Mutating a helical minibinder against a bacterial MarR-type protein

The target was a bacterial protein containing a MarR-type helix-turn-helix domain, and the starting design was an 80-residue minibinder built from three helices.

Target sequence: MFFLRELPTRMMIDRYVSASGVGDTDTVAQALSMMREASQLGRILDAYFSNYNLSQLKFHILIVIDREPNTDSLRQSEINQRLDVSKPVLHRTVASLLDEGFLVRNDDTQDSRAHRLALTDAGKTMLAAILPGYFETISDYMEKKP

Starting design: SLEAAKEGIERMVSKAEELLEAVEKQGGNKNLMPAFNPAFKFIQKKYKKWQAKYGDEFKPLLDKLEELMNKINKLLKELQ

The two are predicted to dock like this:
């Protein structure tokens, strides 16, 4: 998360880079700018998903299952392979989606310990409802970005 | 461009048809209700913008969209 409201000037960055004897002013400035923009867009998207009582992680779980070309379900381990989150965080979030009725767990008759997860009709409807505004939110941010 | 606007309106008609169907089939689902109102408001926002700018040029499409919006609004009021 990036906490600076204003980016340091090139002169401010250059002063610290010169004093430390390490780094490149343009590279540091670019990295700080990238981090600030990512944090700003992240907060905007968090606000967007909160209107639907969702989170970005909940959205990402729904989309990684939905986008599978040849199946309608994934094991939780397969979902975790597609997401940059810890196993405990994924587990709690999947449990929440199950409780909310957006996912359903199907038993794998050949492995009772490997439960496949699929979107319910409600999960598909939720995903379809949020996608247009999600893309517009991203597009609006990118058009107004300095 | 007029081509982009027409395609956008056509896509929104399709999205309104999908929303109407979802409200008809799943309107009693309390966990899904938070999605219906913002999705409808998004459609209303796009309609107002296009009607103001292209109301005469794309009247049949915008009339269709308005008809769908009226149906959705009625169902959402009934589900309150």
């Amino acid at each position: 998360m990036f906490f600076l409201r204003e980016l340091p000037t090139r002169m401010m960055i250059d002063r610290y880079v010169s004093a430390s004897g390490v780094g490149d002013t343009d590279t540091v400035a670019q990295a700080l700018s990238m981090m600030r923009e990512a944090s700003q867009l992240g907060r905007i998207l968090d606000a967007y998903f909160s209107n639907y009582n969702l989170s970005q992680l909940k959205f990402h779980i729904l989309i990684v299952i939905d986008r599978e070309p040849n199946t309608d379900s994934l094991r939780q381990s397969e979902i975790n392979q597609r997401l940059d989150v810890s196993k405990p965080v994924l587990h709690r979030t999947v449990a929440s989606l199950l409780d909310e009725g957006f996912l359903v767990r199907n038993d794998d008759t050949q492995d009772s310990r490997a439960h496949r997860l699929a979107l319910t009709d409600a999960g598909k409807t939720m995903l379809a409802a949020i996608l247009p505004g999600y893309f517009e939110t991203i597009s609006d941010y990118m058009e107004k970005k300095p | 461009s007029l081509e982009a606007a027409k395609e956008g309106i056509e896509r929104m008609v399709s999205k309104a048809e999908e929303l109407l169907e979802a409200v008809e089939k799943q309107g009693g689902n309390k966990n899904l209700m938070p999605a219906f109102n913002p999705a409808f408001k998004f459609i209303q926002k796009k309609y107002k913008k296009w009607q103001a700018k292209y109301g005469d040029e794309f009247k049949p499409l915008l009339d269709k969209l308005e008809e769908l919006m009226n149906k959705i609004n009625k169902l959402l009021k009934e589900l309150q």

All the structures and effects on binding described here came from a prediction model, and none from a laboratory experiment.

The binder lay against a mostly helical face of the target, chiefly through its second helix. At one end, binder Asn31 hydrogen-bonded to the backbone of target Glu100, while Leu32 rested on target Ala122, Thr125 and Met126. Binder Pro34, Ala35 and Pro38 gathered around target Tyr52. Farther along, Phe42 covered target Pro132, Gly133 and Glu136, and Lys45 and Lys46 formed salt bridges to that glutamate. From the binder's first helix, Lys15 reached target Pro132, and Gln26 lay against Asp121 with hydrogen bonds to Thr125 and the Ala122 backbone.

Each step mutated the baseline, meaning the best design up to then, and was compared with it. Mutations were carried forward only when the variant was predicted to be better.

The first step paired L32N with A39W, and the prediction was for worse binding. The model could not place the variant reliably. Leu32 had covered a largely nonpolar patch on the target, while Ala39 had just grazed target Tyr52 and Ala129. A polar amide may have suited the patch poorly, or tryptophan may have been too large for the alanine's space.

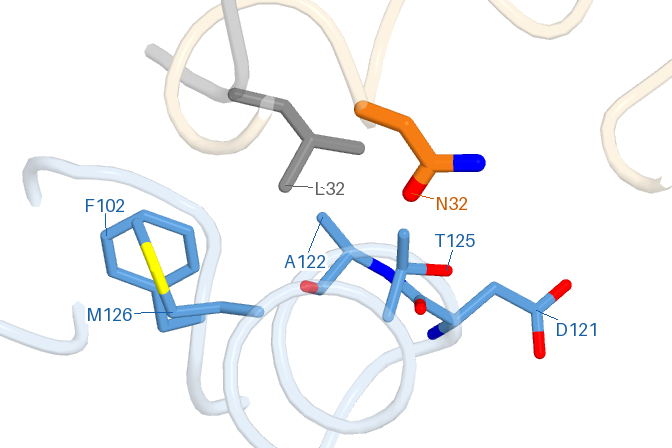
L32N beside target Phe102, Ala122, Thr125 and Met126, with the old side chain in gray, the new one in orange and target residues in blue. Only one of the repeated predictions is pictured each time, with dashes for its possible hydrogen bonds; a bond that most other predictions lack is treated as absent in the text.

With P34N and K46H, the predicted hold on the target was neither firmer nor looser. Asn34 met target Tyr52 and Asn53 as the proline had, and His46 replaced the salt bridge to target Glu136 with a hydrogen bond. Binder Asn31 and Leu32 also picked up target Phe102, and Phe36 settled against Thr125. Neither the proline nor the lysine seemed indispensable, but the baseline stayed as it was.

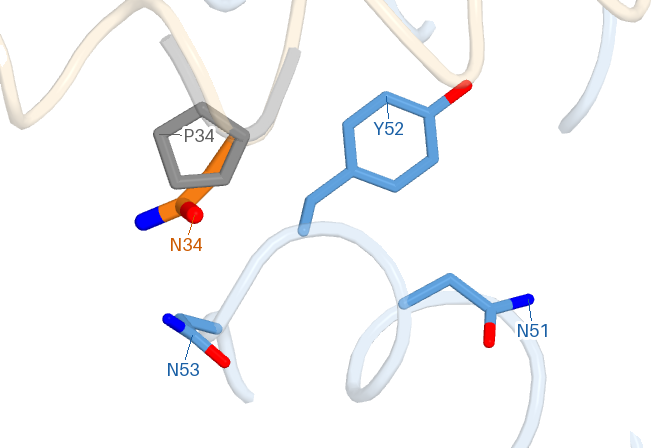
P34N beside target Asn51, Tyr52 and Asn53.

The computed call for N31R with L32M was a loss. No dependable complex emerged. Arginine might look a good partner for target Glu100, but Asn31 had bonded to that residue's backbone, an arrangement a much longer side chain might not reproduce. Methionine kept position 32 hydrophobic while giving up leucine's branched shape. Either could have been responsible.

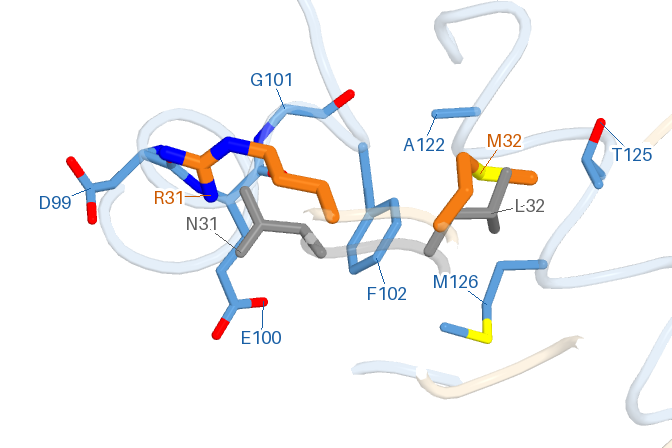
L32M and N31R, laid onto the earlier design's pose, near target Glu100, Phe102, Ala122, Thr125 and Met126.

By the model's reckoning, F36L with F42Y made a weaker binder than the baseline. Its position on the target became uncertain. Phe36 had only brushed target Thr125, whereas Phe42 had lain across Pro132, Gly133 and Glu136. A glycine leaves a helix backbone exposed for a ring to rest on, and an added hydroxyl might disturb so close a fit, though the leucine could also have contributed.

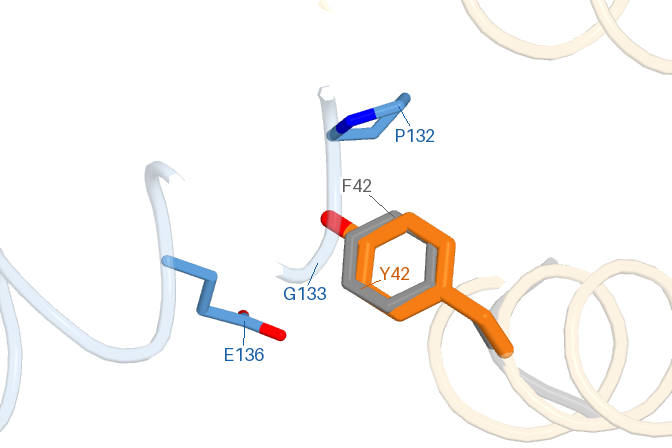
F42Y beside target Pro132, Gly133 and Glu136.

With N31K and K45Y, the modelled hold loosened. There was no trustworthy pose to inspect. The pair replaced both the asparagine that bonded to the target's Glu100 backbone and a lysine that bridged to Glu136, so it plausibly weakened polar anchors at opposite ends of the interface.

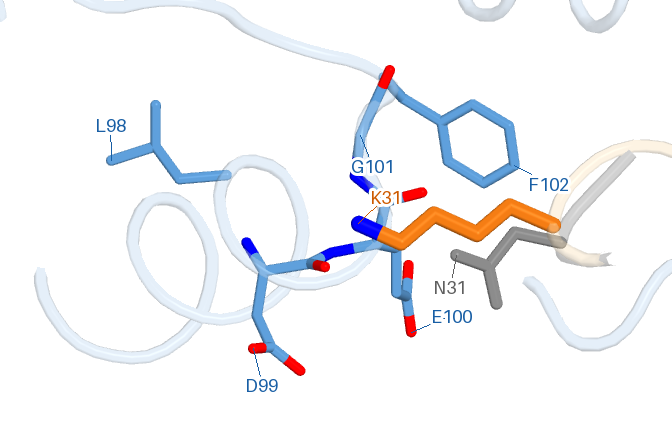
N31K, laid onto the earlier design's pose, beside target Asp99, Glu100 and Phe102.

The prediction for L32Q with A39V suggested poorer binding. Again the binder found no convincing placement. Glutamine put a polar group where leucine had covered target Ala122, Thr125 and Met126. Valine was a modest enlargement at position 39, but its branching near the backbone suits a helix less well than alanine does. As in the first step, the two positions could not be judged separately.

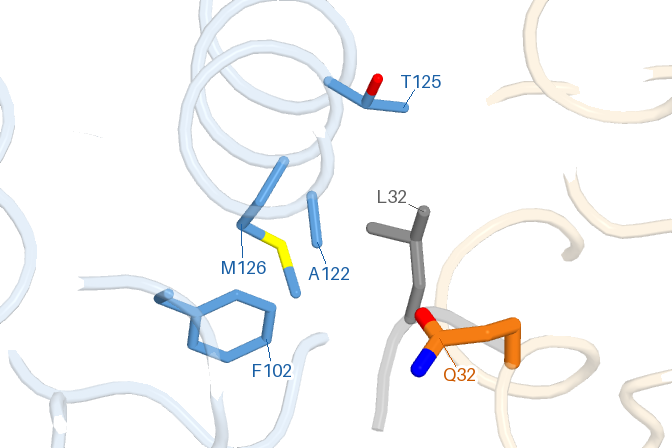
L32Q, laid onto the earlier design's pose, beside target Phe102, Ala122, Thr125 and Met126.

Next came K15Y, L32R and K46R, which together were predicted to bind worse. The model gave no reliable arrangement. Arginine at 46 preserved the charge facing target Glu136, and tyrosine at 15 could in principle lie against Pro132. I would suspect the charge placed over the nonpolar patch at position 32, although nothing isolated it.

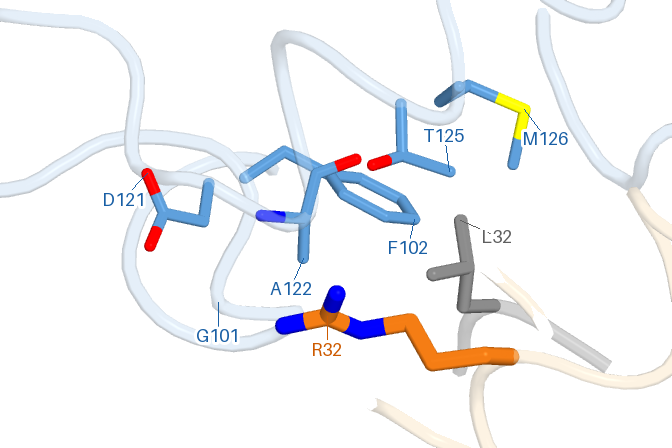
L32R, laid onto the earlier design's pose, near target Phe102, Asp121, Ala122, Thr125 and Met126.

R11G with P38A gave a firmer predicted hold than the baseline. Position 11 had no lasting contact with the target before or after, and Ala38 met target Tyr52 as the proline had. Elsewhere, binder Leu32 gained target Phe102 and Phe36 gained Thr125, while Lys15 eased off Pro132, Asn31 lost its side-on contact with Glu100, and Pro34 left Asn53. Alanine restores a backbone hydrogen-bond donor that proline lacks, so the second helix may have seated more comfortably, though a role for the glycine could not be excluded. Both mutations entered the baseline.

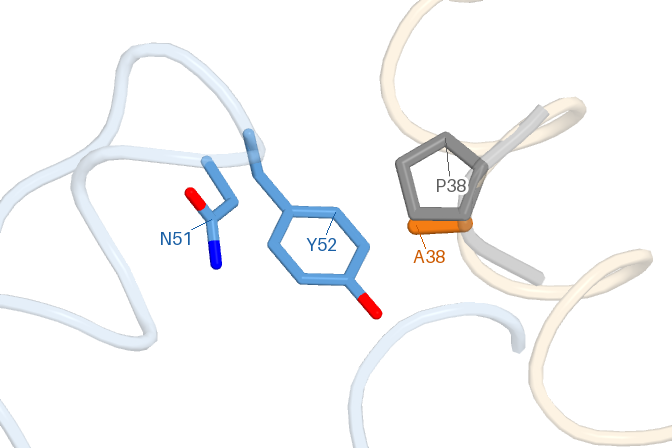
P38A beside target Asn51 and Tyr52.

For P34I with K45L, the computed call was a large loss. The complex was no longer well defined. Leucine could not keep the salt bridge from Lys45 to target Glu136, and isoleucine put a branched hydrophobe beside target Tyr52, where asparagine had earlier been tolerated. Extra nonpolar surface was apparently no substitute for what had been removed.

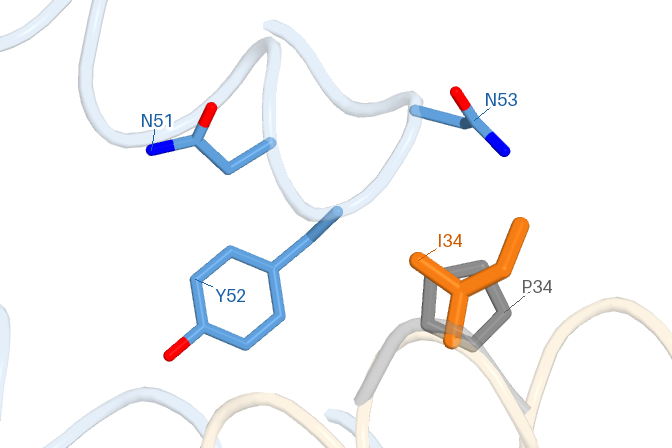
P34I, laid onto the earlier design's pose, beside target Asn51, Tyr52 and Asn53.

The model reckoned the variant with Q26F and N37K a stronger binder. Phe26 gave up the glutamine's hydrogen bonds and laid its ring over target Asp121, Ala122 and Thr125, while Lys37, like the asparagine, made no persistent contact at this stage. Binder Lys25 gained a salt bridge to target Asp121, Lys45 gained one to Asp140, and Asn31 nestled against Glu100 again. Covering this surface may have been worth more than hydrogen bonding to it, and the added positive charge may have suited the acidic site. The pair was carried forward.

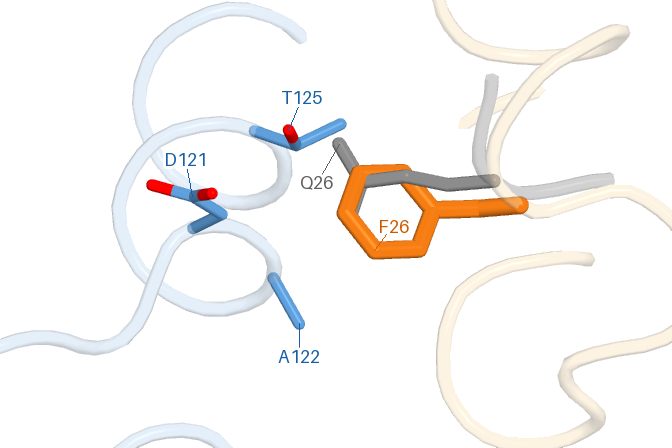
Q26F beside target Asp121, Ala122 and Thr125.

With F26Y, N31K and A39M, the predicted hold loosened sharply. No credible pose remained. Each mutation enlarged a side chain already against the target: Phe26 over Asp121, Ala122 and Thr125, Asn31 at Glu100 and Phe102, and Ala39 now snug against Ala129. Crowding was a reasonable guess, without pointing to any one position.

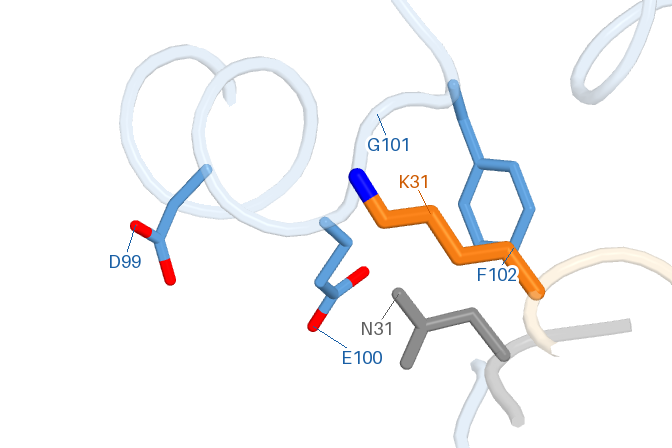
N31K beside target Asp99, Glu100, Gly101 and Phe102.

Modelling N31K with A38L suggested poorer binding. Here the contacts could be read. Lys31 still lay against target Glu100 and Phe102, but the backbone hydrogen bond was gone and no salt bridge replaced it. Leu38 reached beyond target Tyr52 to Tyr48 and Ile130, while binder Leu32 lost Thr125. The larger residue may have propped the helix away from the target, so that touching more residues locally did not mean a better overall fit.

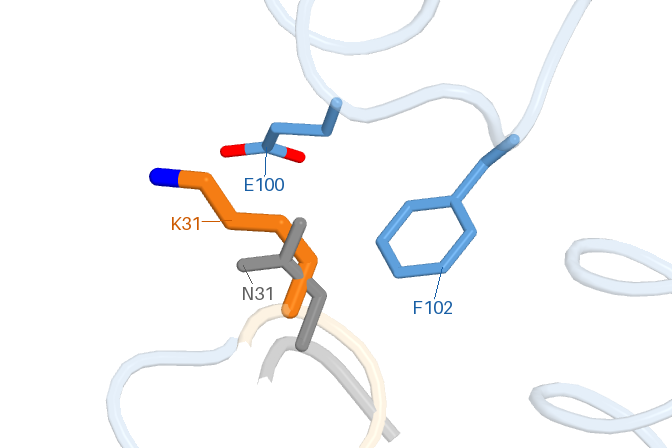
N31K beside target Glu100 and Phe102.

The next step combined K15F and K45R, and the prediction was for better binding. Lys15 had merely skimmed target Pro132, whereas Phe15 sat against both Ala129 and Pro132. Arg45 kept the salt bridge to target Glu136 but lost the one to Asp140, along with the lysine's close packing against Glu136. The new nonpolar contact at 15 looked the likelier source of the gain, though the two were not tried apart. Both joined the baseline.

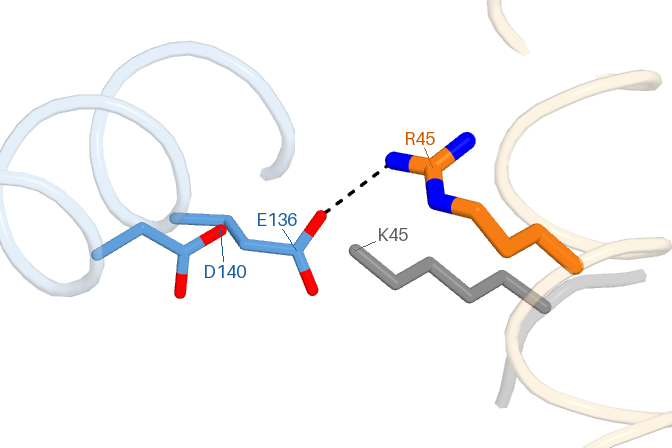
K45R with target Glu136 and Asp140.

Against that baseline, F15E, A22S and K46Y gave a far looser computed hold. Glu15 abandoned target Ala129 and Pro132 and only brushed Ala128. Ser22 stayed at the fringe of target Thr125, as the alanine had, and Tyr46 reduced the salt bridge with Glu136 to a glancing contact. Losing the ring at 15 while making the binder more negative opposite an acidic surface probably accounted for much of this.

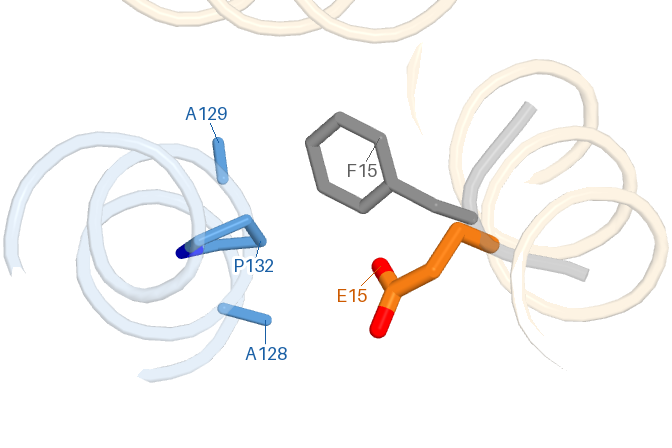
F15E beside target Ala128, Ala129 and Pro132.

The predicted call for E7A, M12V and L75K was a gain. None of these positions, 7 and 12 in the first helix and 75 in the third, touched the target consistently before or after, and binder Lys46 actually lost its salt bridge to target Glu136. The contacts did not explain the result, although a change in helix packing or the more positive net charge might have mattered. All three were kept.

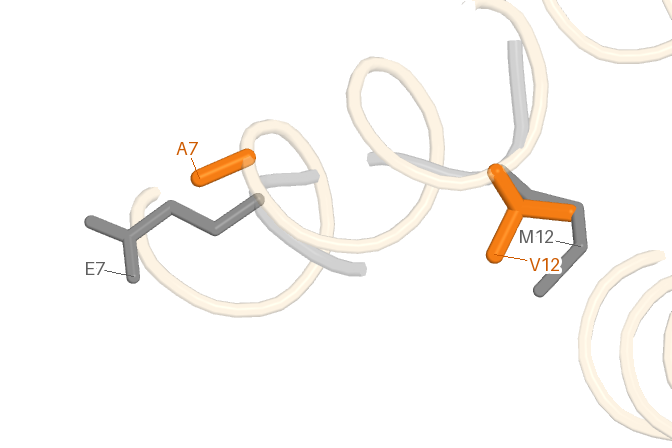
E7A and M12V, with no target residue close enough to be drawn.

By the model's estimate, F15D, N31Y and P34I made a much weaker binder. Asp15 retained target Pro132 but lost Ala129. Tyr31 lay against target Glu100 and Phe102 without the backbone hydrogen bond, and Ile34 added Asn53 to the contact with Tyr52. Binder Ala35 met Tyr52 and Lys46 recovered its salt bridge, but these additions apparently could not offset an acid at 15 and the missing bond at 31.

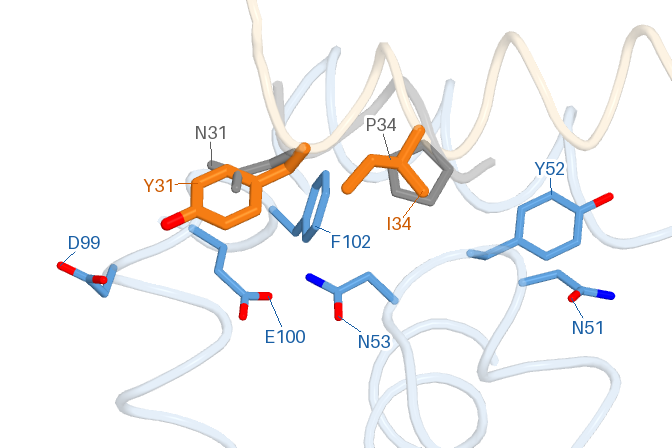
N31Y and P34I near target Tyr52, Asn53, Glu100 and Phe102.

With L32D and F42Y, the modelled hold slackened greatly. The binder could not be positioned with any confidence. Aspartate put a negative charge where leucine had nestled among target Phe102, Ala122, Thr125 and Met126, which would be costly to bury. Tyrosine at 42 again accompanied a loss, but the aspartate could have been enough.

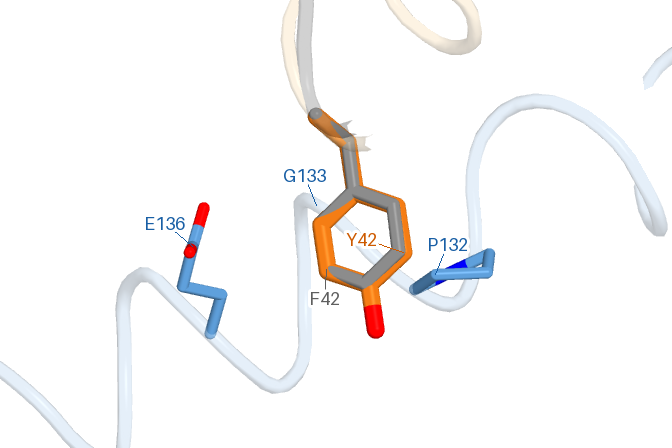
F42Y, laid onto the earlier design's pose, beside target Pro132, Gly133 and Glu136.

The prediction for F36Q, F42Y and K46E pointed to far poorer binding. The docking was again unresolved. Glutamine removed the ring resting on target Thr125, and glutamate at 46 would face the like charge of target Glu136, which the lysine had been only just reaching. F42Y had now appeared in three losing variants with different partners, which cast suspicion on the hydroxyl without proving the case.

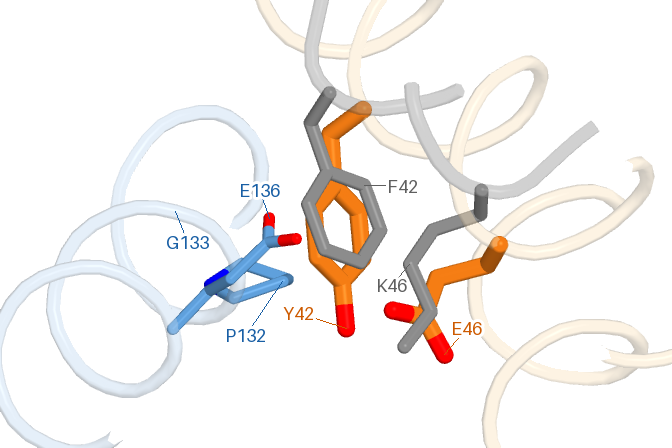
F42Y and K46E beside target Pro132, Gly133 and Glu136.

L32I, F36V and A38V were predicted to bind far worse. Ile32 kept target Ala122 and Thr125 but lost Phe102 and Met126, and Val36 no longer reached Thr125. Val38 added target Tyr48 to its contact with Tyr52. All three replacements were hydrophobic, but all branch at the beta carbon, which a helix accommodates poorly. Shape therefore seemed to matter here as well as hydrophobicity.

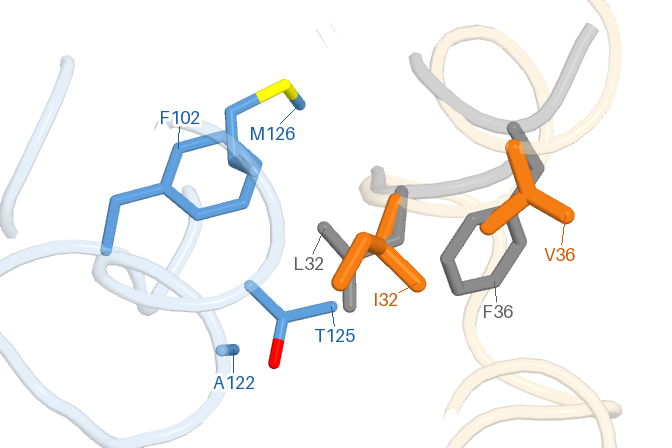
L32I and F36V near target Phe102, Ala122, Thr125 and Met126.

The best design overall was thus the baseline reached with E7A, M12V and L75K, which also carried R11G, K15F, Q26F, N37K, P38A and K45R. It was predicted to bind far better than the start, with a confidently modelled interface in which binder Lys37 also lay against target Tyr52.

Final design: SLEAAKAGIEGVVSFAEELLEAVEKFGGNKNLMPAFKAAFKFIQRKYKKWQAKYGDEFKPLLDKLEELMNKINKKLKELQ

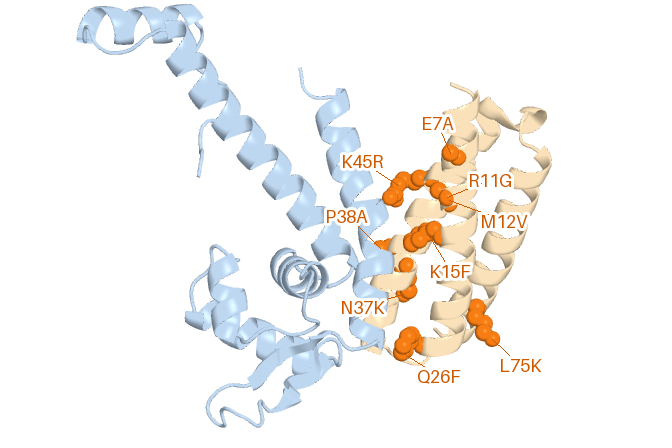
The whole final complex, with the target in pale blue, the binder in pale orange and the side chains that differ from the start as orange spheres.

Bearing in mind that mutations always came in groups, the predictions favored a closely fitted nonpolar face with polar anchors at its ends. On the binder, they favored leucine at 32, against target Phe102, Ala122, Thr125 and Met126; every replacement, even methionine or isoleucine, belonged to a losing variant. They favored phenylalanine at 15 over target Ala129 and Pro132, at 26 and 36 around Thr125, and at 42 over Pro132 and Gly133. Alanine was preferred at 38 and 39, facing target Tyr52 and Ala129, while 34 accepted proline or asparagine.

For the anchors, the predictions favored asparagine at binder position 31, bonded to the target's Glu100 backbone, and basic side chains at 25 and 45, opposite target Asp121 and Glu136. The salt bridge from 46 appeared dispensable. They argued against polar or charged residues at 32, acids at 15 or 46, long or bulky side chains at 31, anything larger than alanine at 38 or 39, uncharged residues at 45 and beta-branched residues along the contact face of the second helix. More tentatively, they also disfavored tyrosine in place of the interface phenylalanines.